# Reading a minibinder's interface, one edit at a time

Our target is a nuclear transport factor 2 family protein from a Flavobacteriales bacterium, and our binder is a 71-residue minibinder.

Target sequence: MSRLLVSVLLLLPCVAAAQDPEAVVRKLFADFWNGAEVGSVEELMAPATMAHTPFLGEEGRTINPGQARAWRVRMAAQMPDLHYTLDSLWTSGDTVLVRGMAAFTHDRAVDTPWGRAFPTGERVEYPVDMAFRMESGKVQEFWDRGDGTTLRRELGLR

Starting binder, our first parent: MVTIEAKNFDELREKVKEALKEELPDASDEEIERELGRIMQQAMFAEFSEDGGPPTFEVDIENATITEVIN

Every structure here is a prediction and every verdict on binding is a score computed from such predictions, so nothing you hear has been measured.

## The middle of helix 2

Trial 1 is the edit Q42→L, on the binder's second helix. It comes out level with the parent by the score, so the parent stays. In the parent, Q42 makes only light contact with the target's F55 and R61. L42 settles against the target's L56 instead, a sensible partner for an apolar side chain. Elsewhere the picture is mixed. Binder F9 now touches target D111, and binder R13 lies against target R116. Binder E33 gives up its salt bridge with R116 and its contact with F118, keeping a side-chain H-bond to R116's backbone, and binder R38 leaves target W114. Perhaps the new apolar contact and these losses roughly cancel.

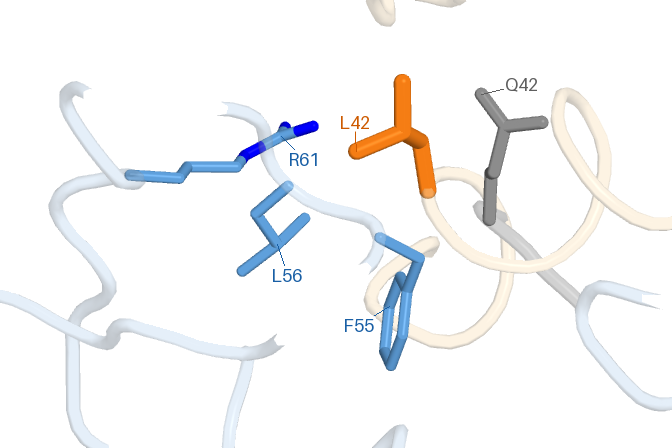
Q42→L in close-up, with the old side chain gray, the new one orange and target residues F55, L56 and R61 blue. Throughout, dashed lines are the polar contacts of just the one model drawn; only those that persist from model to model count as bonds in the text.

Trial 2 moves one residue back along the helix, with the edit Q41→R. It is far inferior by the score, and we keep the parent. Q41 sits against four target residues: F55, D111, T112 and P113. With arginine there, the prediction no longer settles on a trustworthy placement of the binder, so there are no new contacts to read. Target D111 carries the opposite charge, which might have helped, but a likely problem is that a full positive charge is poorly suited to a spot shared with F55 and P113.

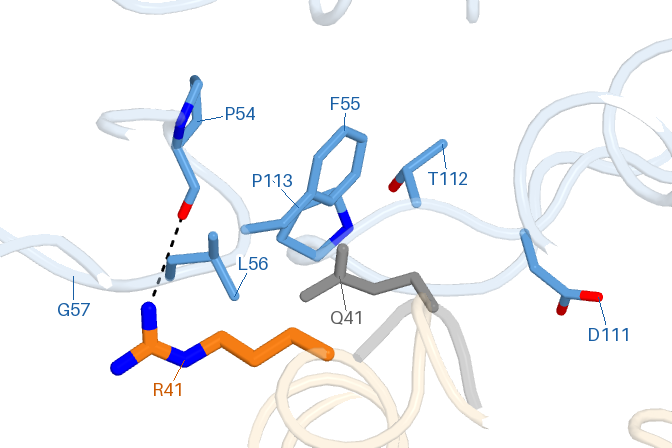
Q41→R in close-up, with target residues P54, F55, L56, G57, D111, T112 and P113.

## Where helix 2 meets the loop

Trial 3 makes three edits at once: R38→H, A43→V and F45→L. The result is far inferior by the score, and the parent is unchanged. Before the edits, binder R38 lies against target W114, A43 makes slight contact with target R74, and F45, in the loop just after the helix, rests on target L56, Q67 and W71. Afterwards no reliable pose remains. Two of the edits shrink a side chain that touches the target and one enlarges a small one, but nothing here tells us which of the three does the damage.

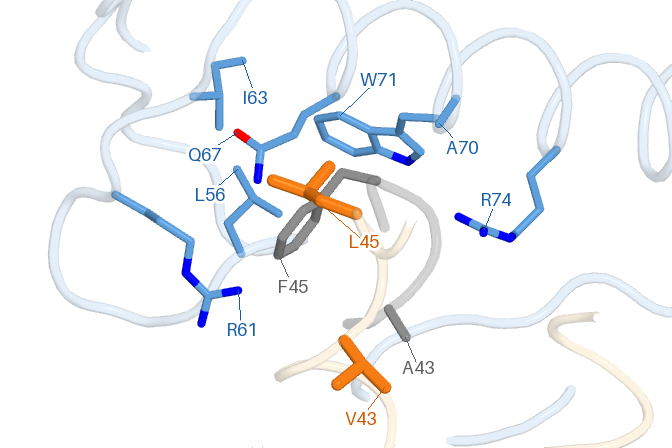
F45→L and A43→V in close-up, with target residues L56, R61, I63, Q67, A70, W71 and R74.

Trial 4 is a single edit further along that loop, F48→V. It too is far inferior by the score, so the parent holds. F48 lies against the long side chain of target R74. Valine is smaller and has no aromatic ring, so it probably covers R74 less well. Still, that is one contact, and the binder's whole predicted placement becomes unreliable. The contacts alone don't explain a fall that large.

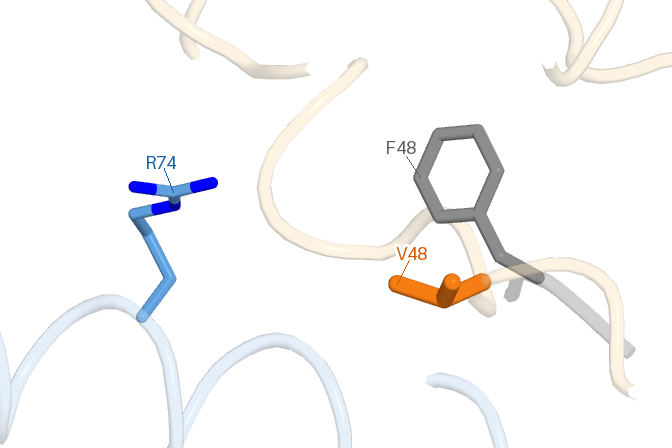
F48→V in close-up, with target residue R74.

Trial 5 returns to position 45, now with F45→P alone. This one is superior by the score, and it becomes the new parent. P45 keeps all three of the target neighbors that F45 had: L56, Q67 and W71. The backbone of binder Q42 also gains an H-bond to target R61. The price is binder R13's salt bridge with target D111, and F48's contact with R74. Proline is the most rigid of the residues, so one plausible reading is that it steadies the turn from helix to loop while still offering an apolar surface.

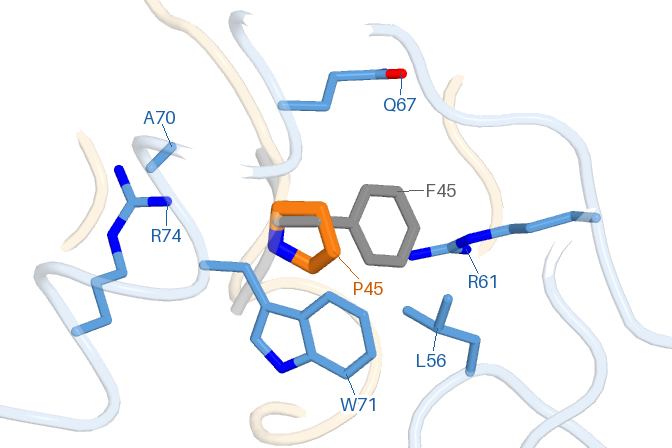
F45→P in close-up, with target residues L56, R61, Q67, A70, W71 and R74.

## Back along the helix

Trial 6 is the edit M40→R, tried on the proline parent. It is far inferior by the score, and the edit is dropped. M40 has only a slight contact with the target, at D111. You might expect arginine to form a salt bridge there, yet the model finds no dependable pose. We can infer that this position tolerates a long, charged side chain badly in place of an apolar one, even with an acid nearby.

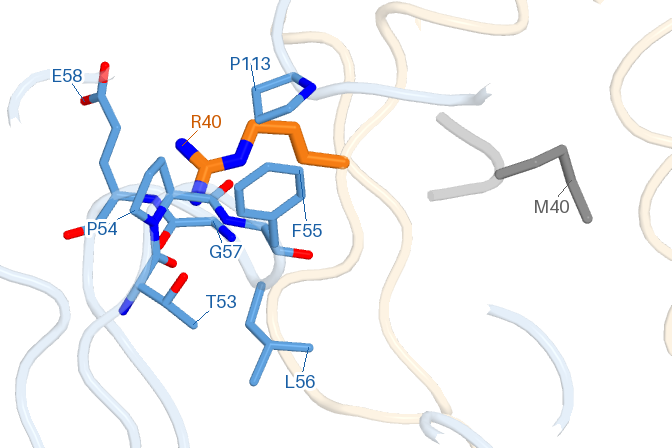
M40→R in close-up, the variant laid onto the earlier design's pose, with target residues T53, P54, F55, L56, G57, E58 and P113.

Trial 7 goes back to position 41 with Q41→Y. By the score it is on a par with the parent, so Q41 stays for now. Y41 touches the same four target residues as Q41 does: F55, D111, T112 and P113. Binder R13 also recovers its salt bridge with target D111. Compare this with arginine at the same position. Tyrosine is large as well, but it is uncharged and aromatic, which probably makes it an easier neighbor for F55 and P113.

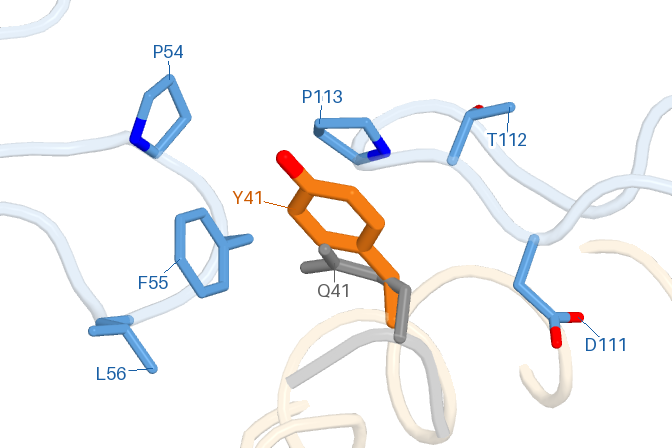
Q41→Y in close-up, with target residues P54, F55, L56, D111, T112 and P113.

Trial 8 is M44→K, near the end of the helix. It is far inferior by the score, and the parent remains. M44 nestles against target W71, R74 and Q78, and its backbone makes an H-bond to R74. Lysine brings a positive charge to a place where the target already has one in R74, and repulsion is a fair guess at the cause. Again the predicted placement is lost.

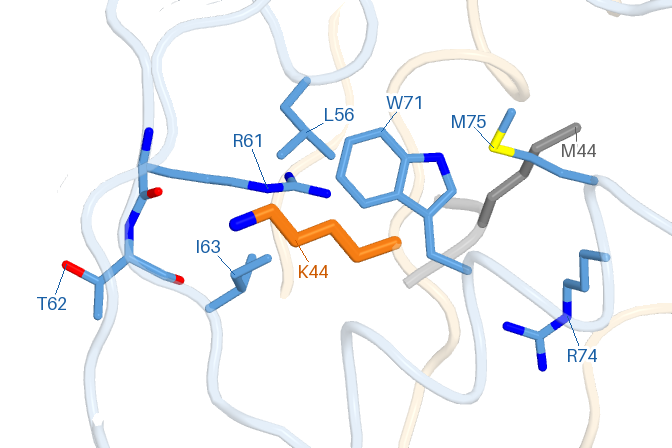
M44→K in close-up, the variant laid onto the earlier design's pose, with target residues L56, R61, T62, I63, W71, R74 and M75.

## The start of helix 2, near R116

Trial 9 is E30→M, at the opposite end of the helix. It is inferior by the score, plainly though not drastically, and it isn't carried forward. E30 only grazes target F118, and M30 has no lasting contact at all. The larger changes are in its surroundings. Binder E33 loses both its salt bridge with target R116 and its contact with F118, and R38 comes away from W114. In return, R13 bridges to target D111 and lies against R116, while the backbones of R38 and target P113 share an H-bond. It may be that removing a negative charge near R116 weakens this end of the interface.

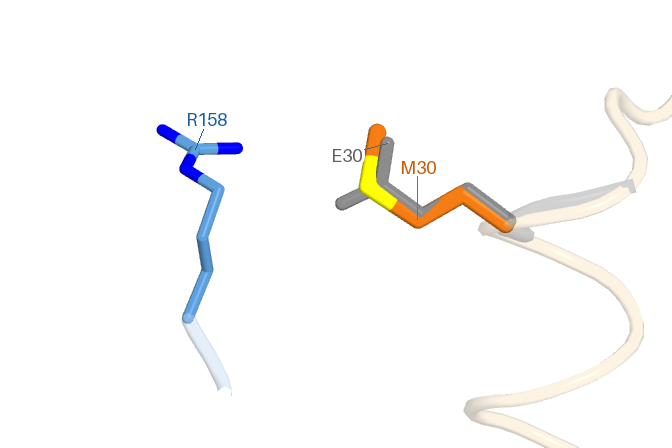
E30→M in close-up, the old binder laid onto the new pose, with target residue R158.

Trial 10 is R34→H, one turn further on. It is superior by the score and becomes the parent. R34 has slight contact with target W114, G115 and R116; H34 keeps only the last two, just as lightly. The visible gains lie elsewhere: a backbone-to-backbone H-bond between binder M44 and target W71, and one from the backbone of binder I66 to target R61. At position 34 itself, histidine is smaller than arginine and mostly uncharged, so it probably sits more easily beside the positive R116.

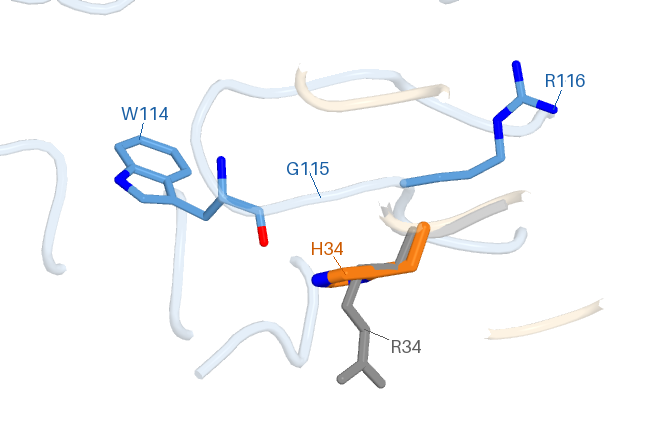
R34→H in close-up, with target residues W114, G115 and R116.

Trial 11 puts M40→R on this new parent. It is far inferior by the score, so M40 stays. The old contact is the same slight one with target D111, and the pose is once more unreliable. The histidine at 34 doesn't make arginine at 40 acceptable, which fits the earlier inference about charge.

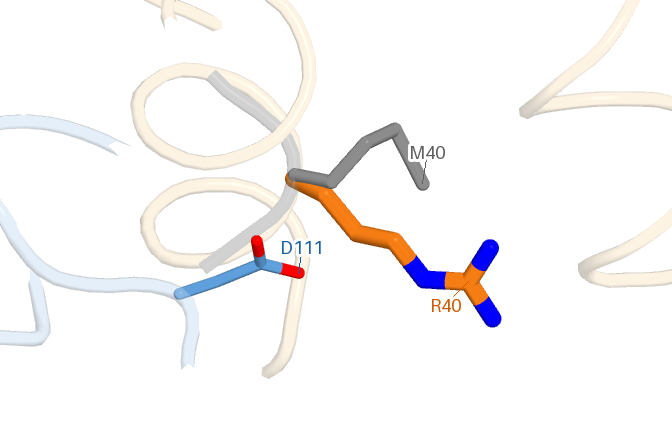
M40→R in close-up, the variant laid onto the earlier design's pose, with target residue D111.

## The loop and the helix together

Trial 12 is E47→D, in the loop. It is far inferior by the score, and we keep E47. The glutamate lies along target G66 and Q67. Aspartate has the same charge but is one carbon shorter, and it holds no steady contact with the target. The backbone H-bond between binder M44 and target W71 goes too. Since the charge is unchanged, reach is the likely issue.

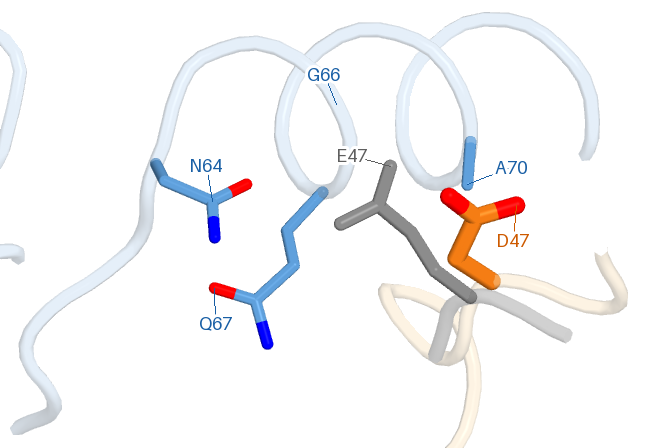
E47→D in close-up, with target residues N64, G66, Q67 and A70.

Trial 13 combines E33→N, R38→Y and E47→S. It is far inferior by the score, and none of the three is kept. N33 stays against target F118 but swaps the salt bridge with R116 for a backbone-to-backbone H-bond. R38 had a side-chain H-bond to P113's backbone and contact with W114 and G115; Y38 instead touches P113 and pairs backbones with T112. S47 loses G66 and Q67, much as D47 does. Around them, R13 meets target R116, M40 meets D111 and M44 meets M75, while the backbone H-bonds from M44 to W71 and from I66 to R61 disappear. The lost charge at 33 and lost reach at 47 could both matter, but the trial can't separate them.

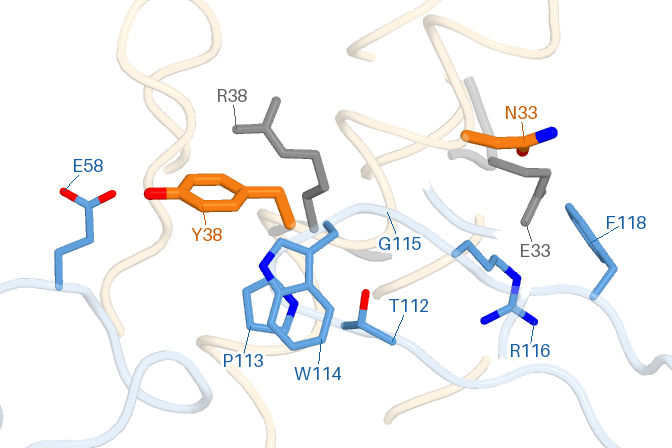
R38→Y and E33→N in close-up, with target residues E58, T112, P113, W114, G115, R116 and F118.

Trial 14 also carries three edits: E35→D, R38→I and Q41→Y. It is superior by the score, and all three go into the new parent. Position 35 has no steady target contact before or after. I38 gives up the H-bond to P113's backbone and the contact with G115, but stays on W114, where an apolar side chain plausibly fits. Y41 holds the same four residues as Q41. Binder M44 now reaches target M75 and D111, and F48 reaches R74. Against that, P45 leaves L56, and the backbone H-bonds from M44 to W71 and I66 to R61 are lost. Q41→Y alone was level on an earlier parent, yet that doesn't tell us how to share the credit here.

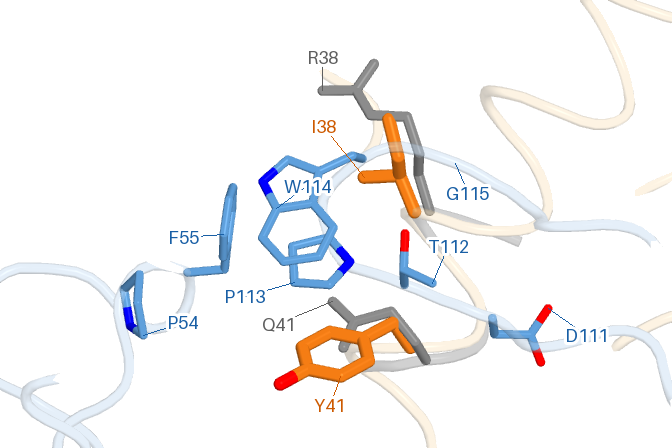
Q41→Y and R38→I in close-up, with target residues P54, F55, D111, T112, P113, W114 and G115.

Trial 15 is A46→F, back in the loop. The score barely distinguishes it from the parent, so A46 stays. The contact at this position is an H-bond from the binder's backbone to target R74, and F46 keeps it. That may be why the side chain matters so little, although F48 does lose its contact with R74.

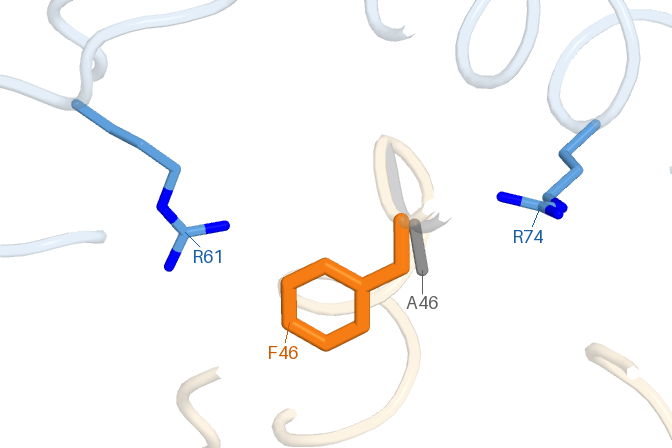
A46→F in close-up, with target residues R61 and R74.

Trial 16 tests M40→R on the latest parent, with I38 and Y41 in place. It is far inferior by the score, and M40 stays. The slight contact with target D111 gives way to another untrustworthy pose. The changed neighbors don't rescue the arginine, so its charge remains the likeliest obstacle.

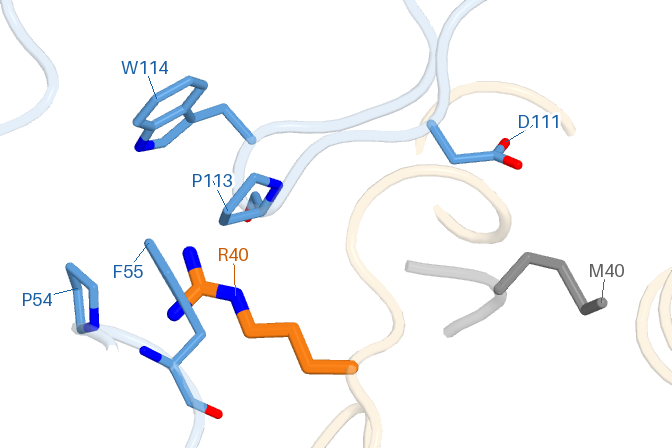
M40→R in close-up, the variant laid onto the earlier design's pose, with target residues P54, F55, D111, P113 and W114.

## The final design

The best design is the parent set by trial 14. It carries R34→H, E35→D, R38→I, Q41→Y and F45→P, and it is far superior to the starting binder by the score, with a confident predicted interface.

Final binder: MVTIEAKNFDELREKVKEALKEELPDASDEEIEHDLGIIMYQAMPAEFSEDGGPPTFEVDIENATITEVIN

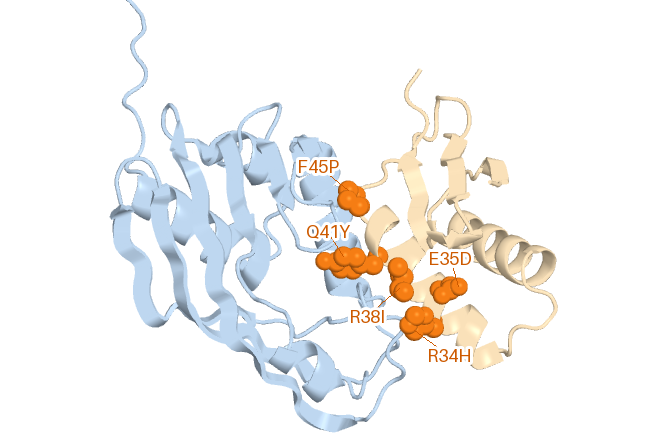
The whole final complex, target pale blue and binder pale orange, with the side chains that differ from the start as orange spheres.

## What this target wants from a binder

The predictions favor a second helix that presents mostly uncharged side chains to the target. Position 41 takes glutamine or tyrosine against F55, D111, T112 and P113, but not arginine. Position 40 should stay methionine, since arginine fails on every parent tried. Position 44 wants methionine among W71, R74 and M75, and lysine is one to avoid.

Near target R116, acids look useful and extra positive charge does not. Keep E30, and prefer histidine to arginine at 34. E33 bridges to R116 in the final model, though it was only ever changed alongside other residues. Isoleucine at 38 suits W114, with the same caution, because it arrived in company.

In the loop, proline beats phenylalanine at 45, glutamate at 47 needs its full length to lie along G66 and Q67, and phenylalanine at 48 should not be cut down to valine. Positions 42 and 46 are more forgiving: one apolar replacement at each leaves the score about level.